The starting design is a 70-residue, three-helix minibinder against a bacterial DUF3006 domain-containing protein.

Target sequence: MKEKAVIDRIEGSLAVLLVGEEEREMVVPLAHLPQGVEAGDWLRVEMEEGRLVGATLDPQETQARRQRIQAKLQRLLERGRRPGGS

Starting design: MSFEEMKKIFLNFARKYTRKQFVEFKNFMQSEIKKIEQDDSPQARKFAAQLKKILKLMEKEHEKEMKKRQ

Predicted starting complex, target first:
Amino acid sequence: MKEKAVIDRIEGSLAVLLVGEEEREMVVPLAHLPQGVEAGDWLRVEMEEGRLVGATLDPQETQARRQRIQAKLQRLLERGRRPGGS
Amino acid sequence: MSFEEMKKIFLNFARKYTRKQFVEFKNFMQSEIKKIEQDDSPQARKFAAQLKKILKLMEKEHEKEMKKRQ
Repeated sequence: MKEKAVIDRIEGSLAVLLVGEEEREMVVPLAHLPQGVEAGDWLRVEMEEGRLVGATLDPQETQARRQRIQAKLQRLLERGRRPGGS
Repeated sequence: MSFEEMKKIFLNFARKYTRKQFVEFKNFMQSEIKKIEQDDSPQARKFAAQLKKILKLMEKEHEKEMKKRQ
């Protein structure tokens, strides 16, 4: 079964994932994930009997999510620099 | 941009604003936070939580600054 997941945080040699729409927390060895992953990277994960059996990066999803957040931050910063007059 | 960098910038806004400007920015920021919370990503929710913390600090900083100007 393939699901979407995001890396919530990396703690030493372990990564904490949030899997699926329920955002089930799952701790996996960092070595089981693609090399070079960071917190906030989205993955497509394959699950078998509650275990992670595959993981690949989803760079398009990762970039789309990052761009939405950065756009919101920019709107706040631009409004903050020009109060009352935008 | 890190939380500490965002905090520094927004606190500077709060110190410079008049009361009217602060109320207007607070209302805008609260509205944007609600939109961000509707995003289905944990990162967006973490960002919204950071902004809520910053807004509370801005309120304290602005009030402190307004008392200095009495």

All structures here are computed, so read every effect on binding as a prediction rather than a measurement.

The binder lies along a target helix and covers its L73, L76 and L77 with nonpolar side chains, including binder F10, F13, F28, M29 and F47. Binder Y17 and F25 sit at the end of that helix, around target G80, and binder E32 forms a salt bridge with target R75. The loop before binder helix 3 faces target R65 and R68. The start of helix 3 reaches the target's strands and nearby residues, where binder R45 pairs with target E23 and binder K46 with target D8. Each variant is built on the working design, meaning the best so far, and compared with it.

## K46H

In silico, the K46H variant's affinity is on par with that of the starting design. Binder K46, in helix 3, makes a salt bridge with target D8 and a hydrogen bond to its backbone. The shorter, mostly neutral histidine has no lasting contact with the target, and binder P42 also comes away from target E23 and W42. These losses carry no evident cost, which suggests that the link to target D8 is dispensable here. The working design keeps K46.

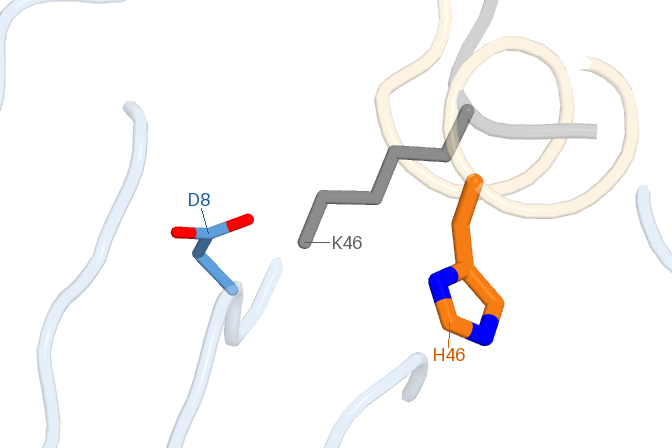
Binder K46H beside target D8, with the old side chain in gray, the new one in orange and the target residue in blue. The close-ups each come from a single predicted structure, whose polar contacts are dashed; only those that persist from model to model count as bonds in the text.

## M29F

M29F is predicted to improve binding. This helix 2 position rests against target L76 both before and after the substitution. Phenylalanine is larger and less flexible than methionine, so it may cover the leucine more snugly or steady the surrounding binder side chains. F29 joins the working design.

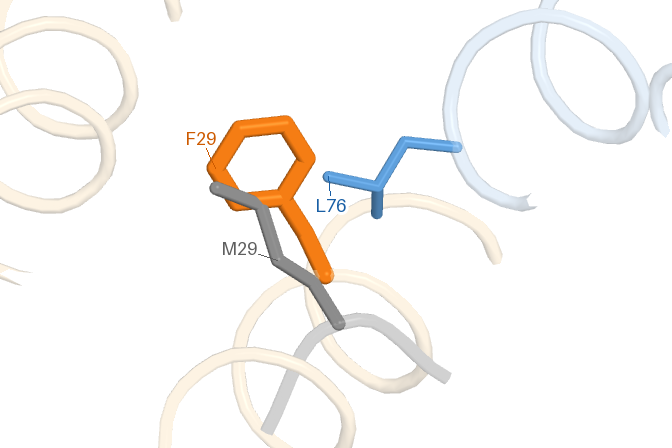
Binder M29F next to target L76.

## I9F and F29H

Per the model, I9F with F29H probably lowers affinity for the target. Binder position 9, in helix 1, still touches target L77, and position 29 still touches target L76. Binder M1 even gains contact with target L77, and binder E32 a salt bridge with target K72. A polar histidine is plausibly a poorer partner for leucine than phenylalanine is, but the added bulk at position 9 could also be responsible. Neither substitution is kept.

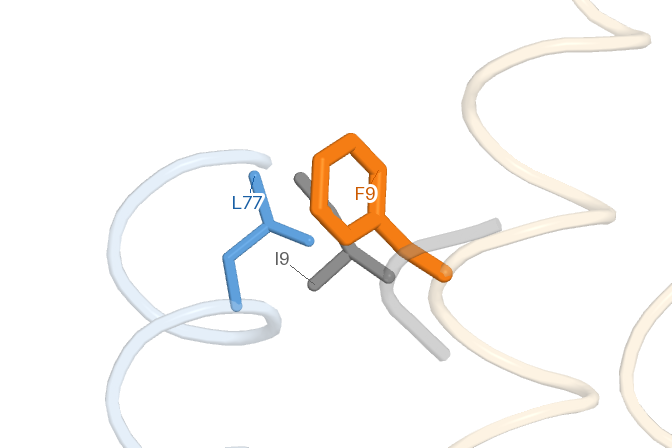
Binder I9F next to target L77.

## S41D and P42A

S41D with P42A brings improved predicted affinity over the working design. In the binder loop, S41 simply lies against target R65, whereas aspartate forms a salt bridge with it. At the start of helix 3, P42 contacts target V6 and L18, while alanine only grazes target L18 and E23. Binder D39 loses its salt bridges to target R65 and R68, and binder Q43 its hydrogen bond to the backbone of target G40. The new charge pair may outweigh these losses, although the two substitutions cannot be credited separately. Both are carried forward.

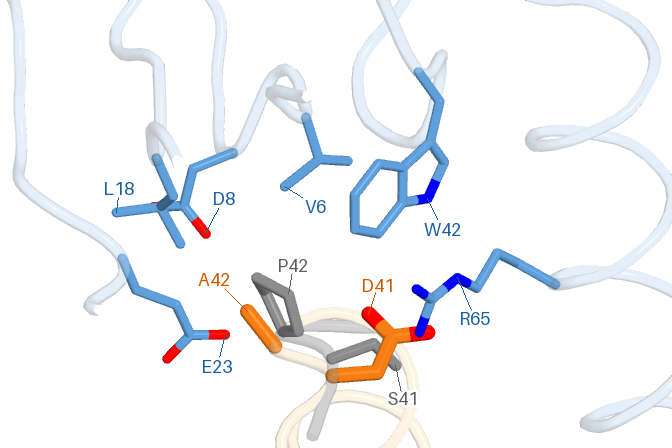
Binder S41D and P42A among target V6, D8, L18, E23, W42 and R65.

## I9V

With I9V in place, the binder is expected to match the working design. Valine is one carbon smaller than isoleucine and only brushes target L77, while elsewhere binder D39 picks up salt bridges with target R68 and K72. Close packing from position 9 seems to matter little, unless those distant gains offset its loss. I9 stays.

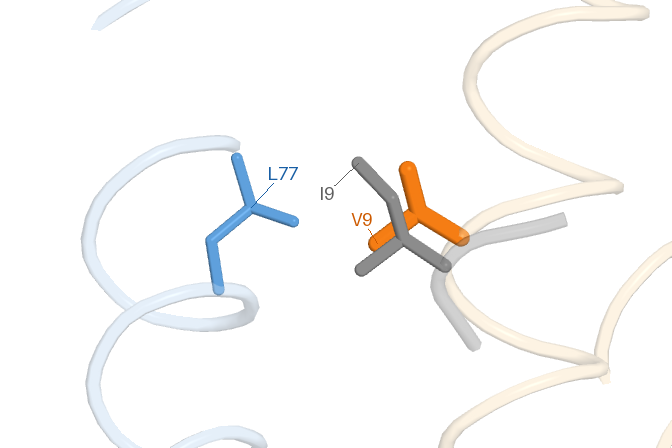
Binder I9V alongside target L77.

## A44I and R45Y

Modeled binding by the variant with A44I and R45Y trails far behind that of the working design. In helix 3, A44 hardly reaches target I69, whereas isoleucine sits against target R68 and I69. Tyrosine at 45 gives up the salt bridge to target E23 and finds no stable partner. Binder D41 adds packing against target R65, and binder Q43 leaves target G40. Losing the charge pair is a plausible cause, but a β-branched isoleucine might also disturb the start of the helix. Both substitutions are dropped.

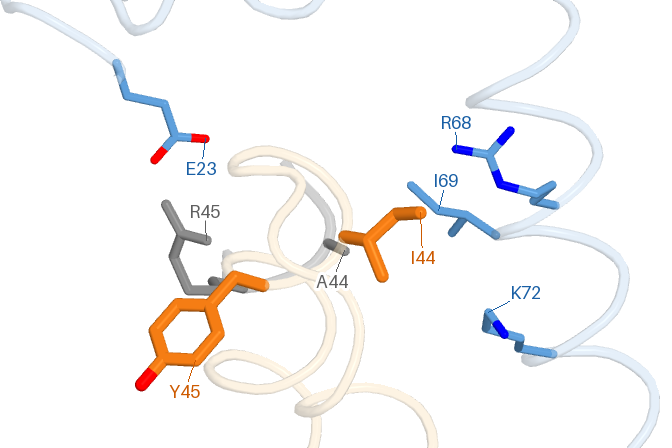
Binder A44I and R45Y with target E23, R68, I69 and K72.

## F25Y and K46R

In silico, affinity declines relative to the working design when F25Y and K46R are combined. Tyrosine at 25, in helix 2, keeps the contacts with target R79 and G80 and adds a hydrogen bond to the backbone of target L76. Arginine at 46 retains the salt bridge to target D8, loses the backbone hydrogen bond and brings its positive charge near target R9. K46H tolerates the loss of that hydrogen bond, so charge repulsion or the cost of burying the tyrosine hydroxyl seems a likelier explanation. The working design is unchanged.

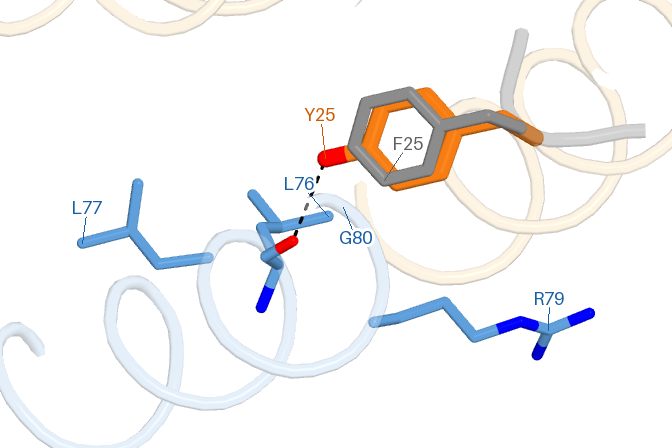
Binder F25Y near target L76, L77, R79 and G80.

## F13E and E32Q

F13E with E32Q is predicted to weaken binding greatly. In the working design, F13 in helix 1 covers target L77, G80 and R81, and E32 in helix 2 pairs with target R75 while touching target L76. The variant cannot be placed reliably on the target, so its contacts are unknown. Putting a charge on a largely nonpolar patch while neutralizing a salt bridge could well undo the interface, though the share of each is unclear. Neither is adopted.

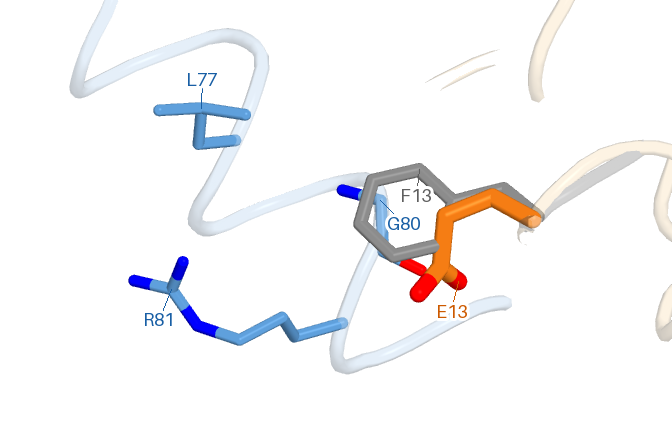
Binder F13E, with the variant laid onto the earlier design's pose, beside target L77, G80 and R81.

## E32R and F47Y

According to the model, E32R with F47Y probably reduces affinity. Arginine at 32 lies against target R75 and L76, replacing a salt bridge with neighboring positive charges. In helix 3, F47 touches target I69 and L73, but tyrosine keeps only the first. Target L73 also loses binder M1 and F10, while gaining binder L51. Both repulsion and looser packing around that leucine could contribute. E32 and F47 remain.

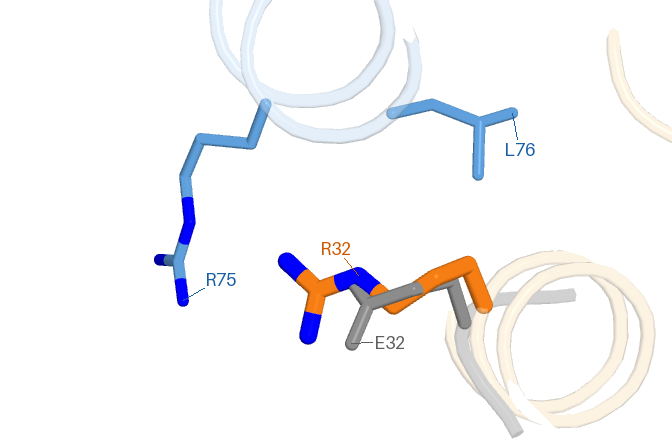
Binder E32R facing target R75 and L76.

## I9Y and F28K

I9Y with F28K leaves predicted affinity sharply diminished versus the working design. Binder F28, in helix 2, spans target R75, L76 and R79. Of these, lysine touches only target R79, whose charge it shares, although it also hydrogen bonds to the backbone of target G85. Tyrosine at 9 stays on target L77 and adds a hydrogen bond to its backbone. Elsewhere, binder M1 reaches target L77 and binder E32 pairs with target R79, but binder F10 leaves target L73. The new polar contacts may be a poor exchange for nonpolar packing, though neither substitution is tested alone. Both are set aside.

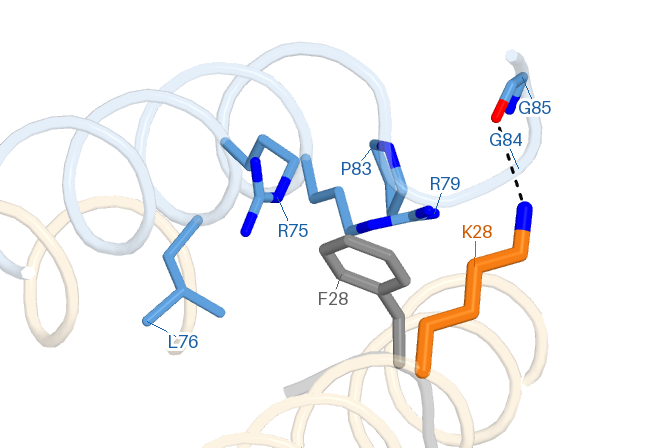
Binder F28K with target R75, L76, R79 and P83 through G85.

## Q43E

With Q43E in place, the binder matches the working design in computed affinity. Near the start of helix 3, Q43 touches target G40. Glutamate keeps that contact and reaches target V6, but puts a negative charge close to target D8. Binder D39 also gains a salt bridge with target K72. The added contacts and the repulsion may roughly cancel. The substitution is not carried forward.

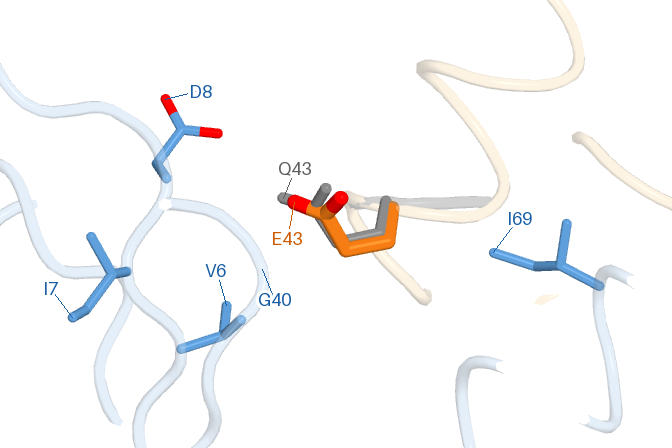
Binder Q43E among target V6, I7, D8, G40 and I69.

## A44F

Predicted binding by the A44F variant resembles that of the working design. Where alanine only skims target I69, phenylalanine lies across target R68, I69 and K72. Binder D39 gains salt bridges with target R68 and K72, and binder Q43 trades its packing on target G40 for a backbone hydrogen bond. There is evidently room for a ring, but the contacts do not explain why it brings no benefit. A44 stays.

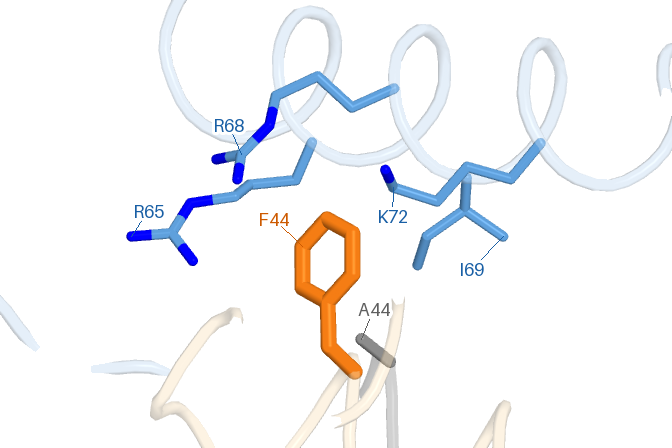
Binder A44F beside target R65, R68, I69 and K72.

## A42P and Q43M

In silico, the variant with A42P and Q43M improves in affinity over the working design. Proline returns to position 42 and settles against target L18, E23 and W42, in place of alanine's glancing contacts. Methionine at 43 extends from target G40 to target V6 and D8, without the charge that glutamate brings. Nearby, binder D39 pairs with target K72, binder D41 packs against target R65, and binder A44 meets target I69. Proline suits the first turn of a helix, and together the two nonpolar residues may seat this end more closely on the target's strands. Both enter the working design.

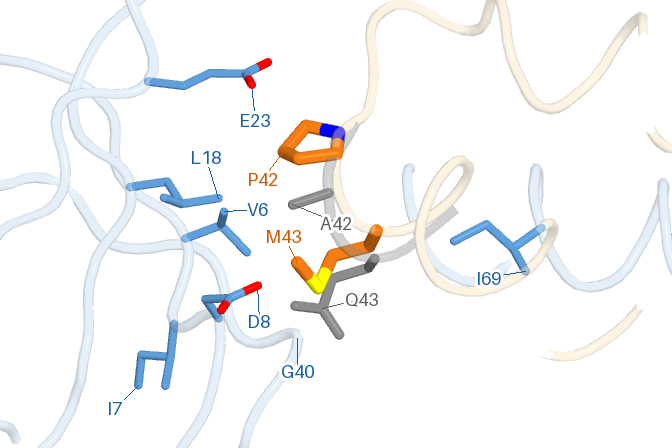
Binder A42P and Q43M with target V6, I7, D8, L18, E23, G40 and I69.

## F25L and R45K

F25L with R45K is expected to weaken binding. Leucine at 25 holds on to target R79 but no longer covers target G80, whose lack of a side chain leaves backbone exposed for a flat ring to lie on. Lysine at 45 preserves the salt bridge with target E23, while binder M43 loses contact with target D8. The missing ring is a reasonable explanation, but a shift around the shorter lysine is also possible. Neither substitution is kept.

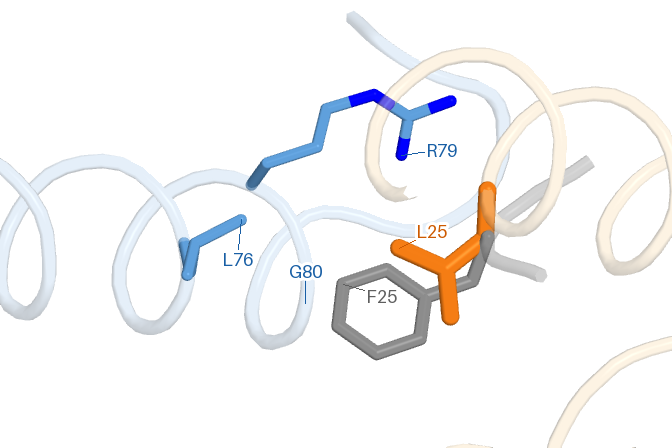
Binder F25L near target L76, R79 and G80.

## Y17S

Per the model, Y17S probably lowers affinity for the target. From the loop after helix 1, Y17 rests on target G80 and P83 and hydrogen bonds to the backbone of that glycine. Serine holds no consistent contact. Helix 1 contacts also rearrange: binder M1 moves from target L73 to L77, binder F10 gives up target L73 and gains G80, and binder I9 replaces F13 on target R81. As this is a single substitution, the decline traces to losing the tyrosine, which likely anchors this end of the interface. Y17 stays.

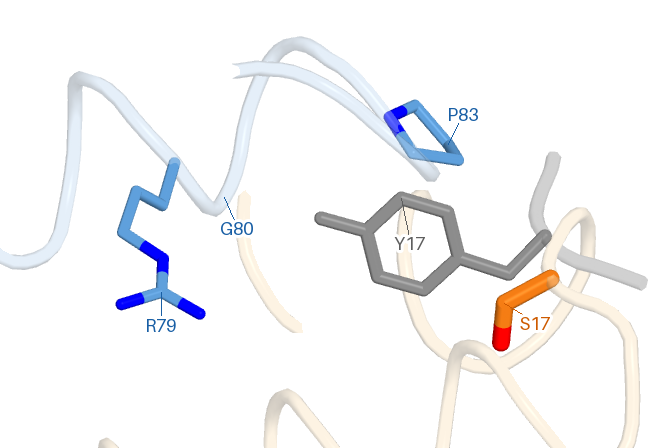
Binder Y17S with target R79, G80 and P83.

## F28M

F28M retains the predicted affinity of the working design. Like phenylalanine, methionine contacts target L76 and R79, although binder F25 loses target R79 and binder E32 loses its salt bridge to target R75. Set beside the variant containing F28K, this suggests that position 28 needs nonpolar bulk more than an aromatic ring. The working design keeps F28.

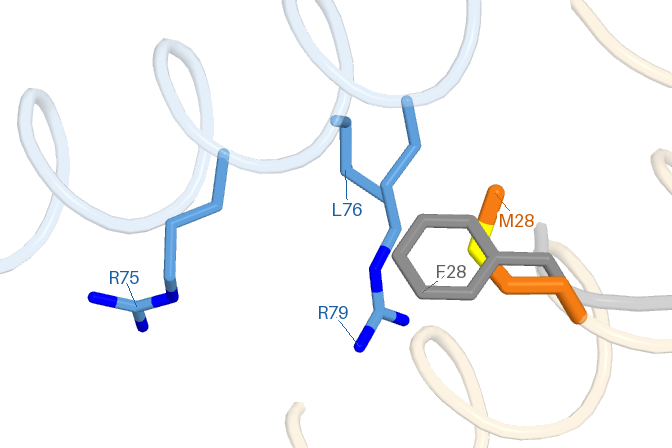
Binder F28M beside target R75, L76 and R79.

## The final design

The best design overall carries M29F, S41D and Q43M, with position 42 back at its original proline. It is predicted to bind far better than the starting design, and its interface is modeled with confidence.

Final sequence: MSFEEMKKIFLNFARKYTRKQFVEFKNFFQSEIKKIEQDDDPMARKFAAQLKKILKLMEKEHEKEMKKRQ

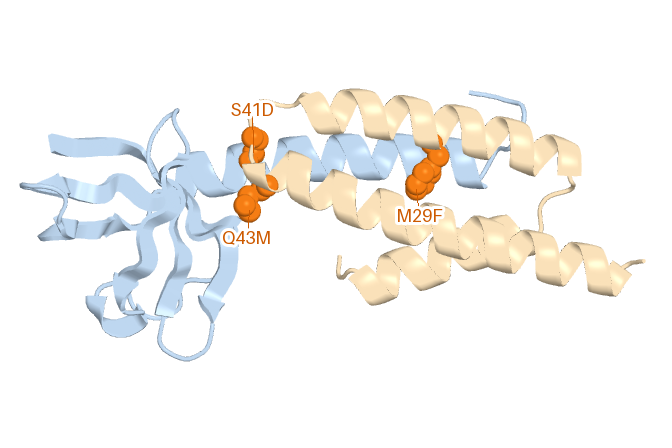
The whole final complex, with the target in pale blue, the binder in pale orange and the side chains that differ from the start as orange spheres.

## What the target wants

The predictions favor broad nonpolar coverage of target L73, L76 and L77, supplied here mainly by binder F10, F13, F28, F29 and F47. Single substitutions give the clearest guidance: phenylalanine beats methionine at 29, either serves at 28, and tyrosine beats serine at 17, where it meets target G80 and P83. Support for binder F13, F25 and F47 comes from paired substitutions, and for F10 from its contacts alone.

At the other end, the predictions favor aspartate at binder 41, facing target R65, and proline with methionine at 42 and 43, against the target's strands, though these gains all come from pairs. They also favor keeping binder E32 near target R75 and binder R45 near target E23, again on paired evidence. Binder positions 9, 44 and 46 have some latitude, accepting valine, phenylalanine and histidine respectively without gain.

The patterns to avoid are those that recur in variants predicted to be weaker: polar or charged groups in place of the phenylalanines along the target helix, smaller side chains over target G80, and new positive charges beside the target's arginines. An extra hydrogen bond or salt bridge does not by itself signal better predicted binding, especially when nonpolar packing is lost along the way.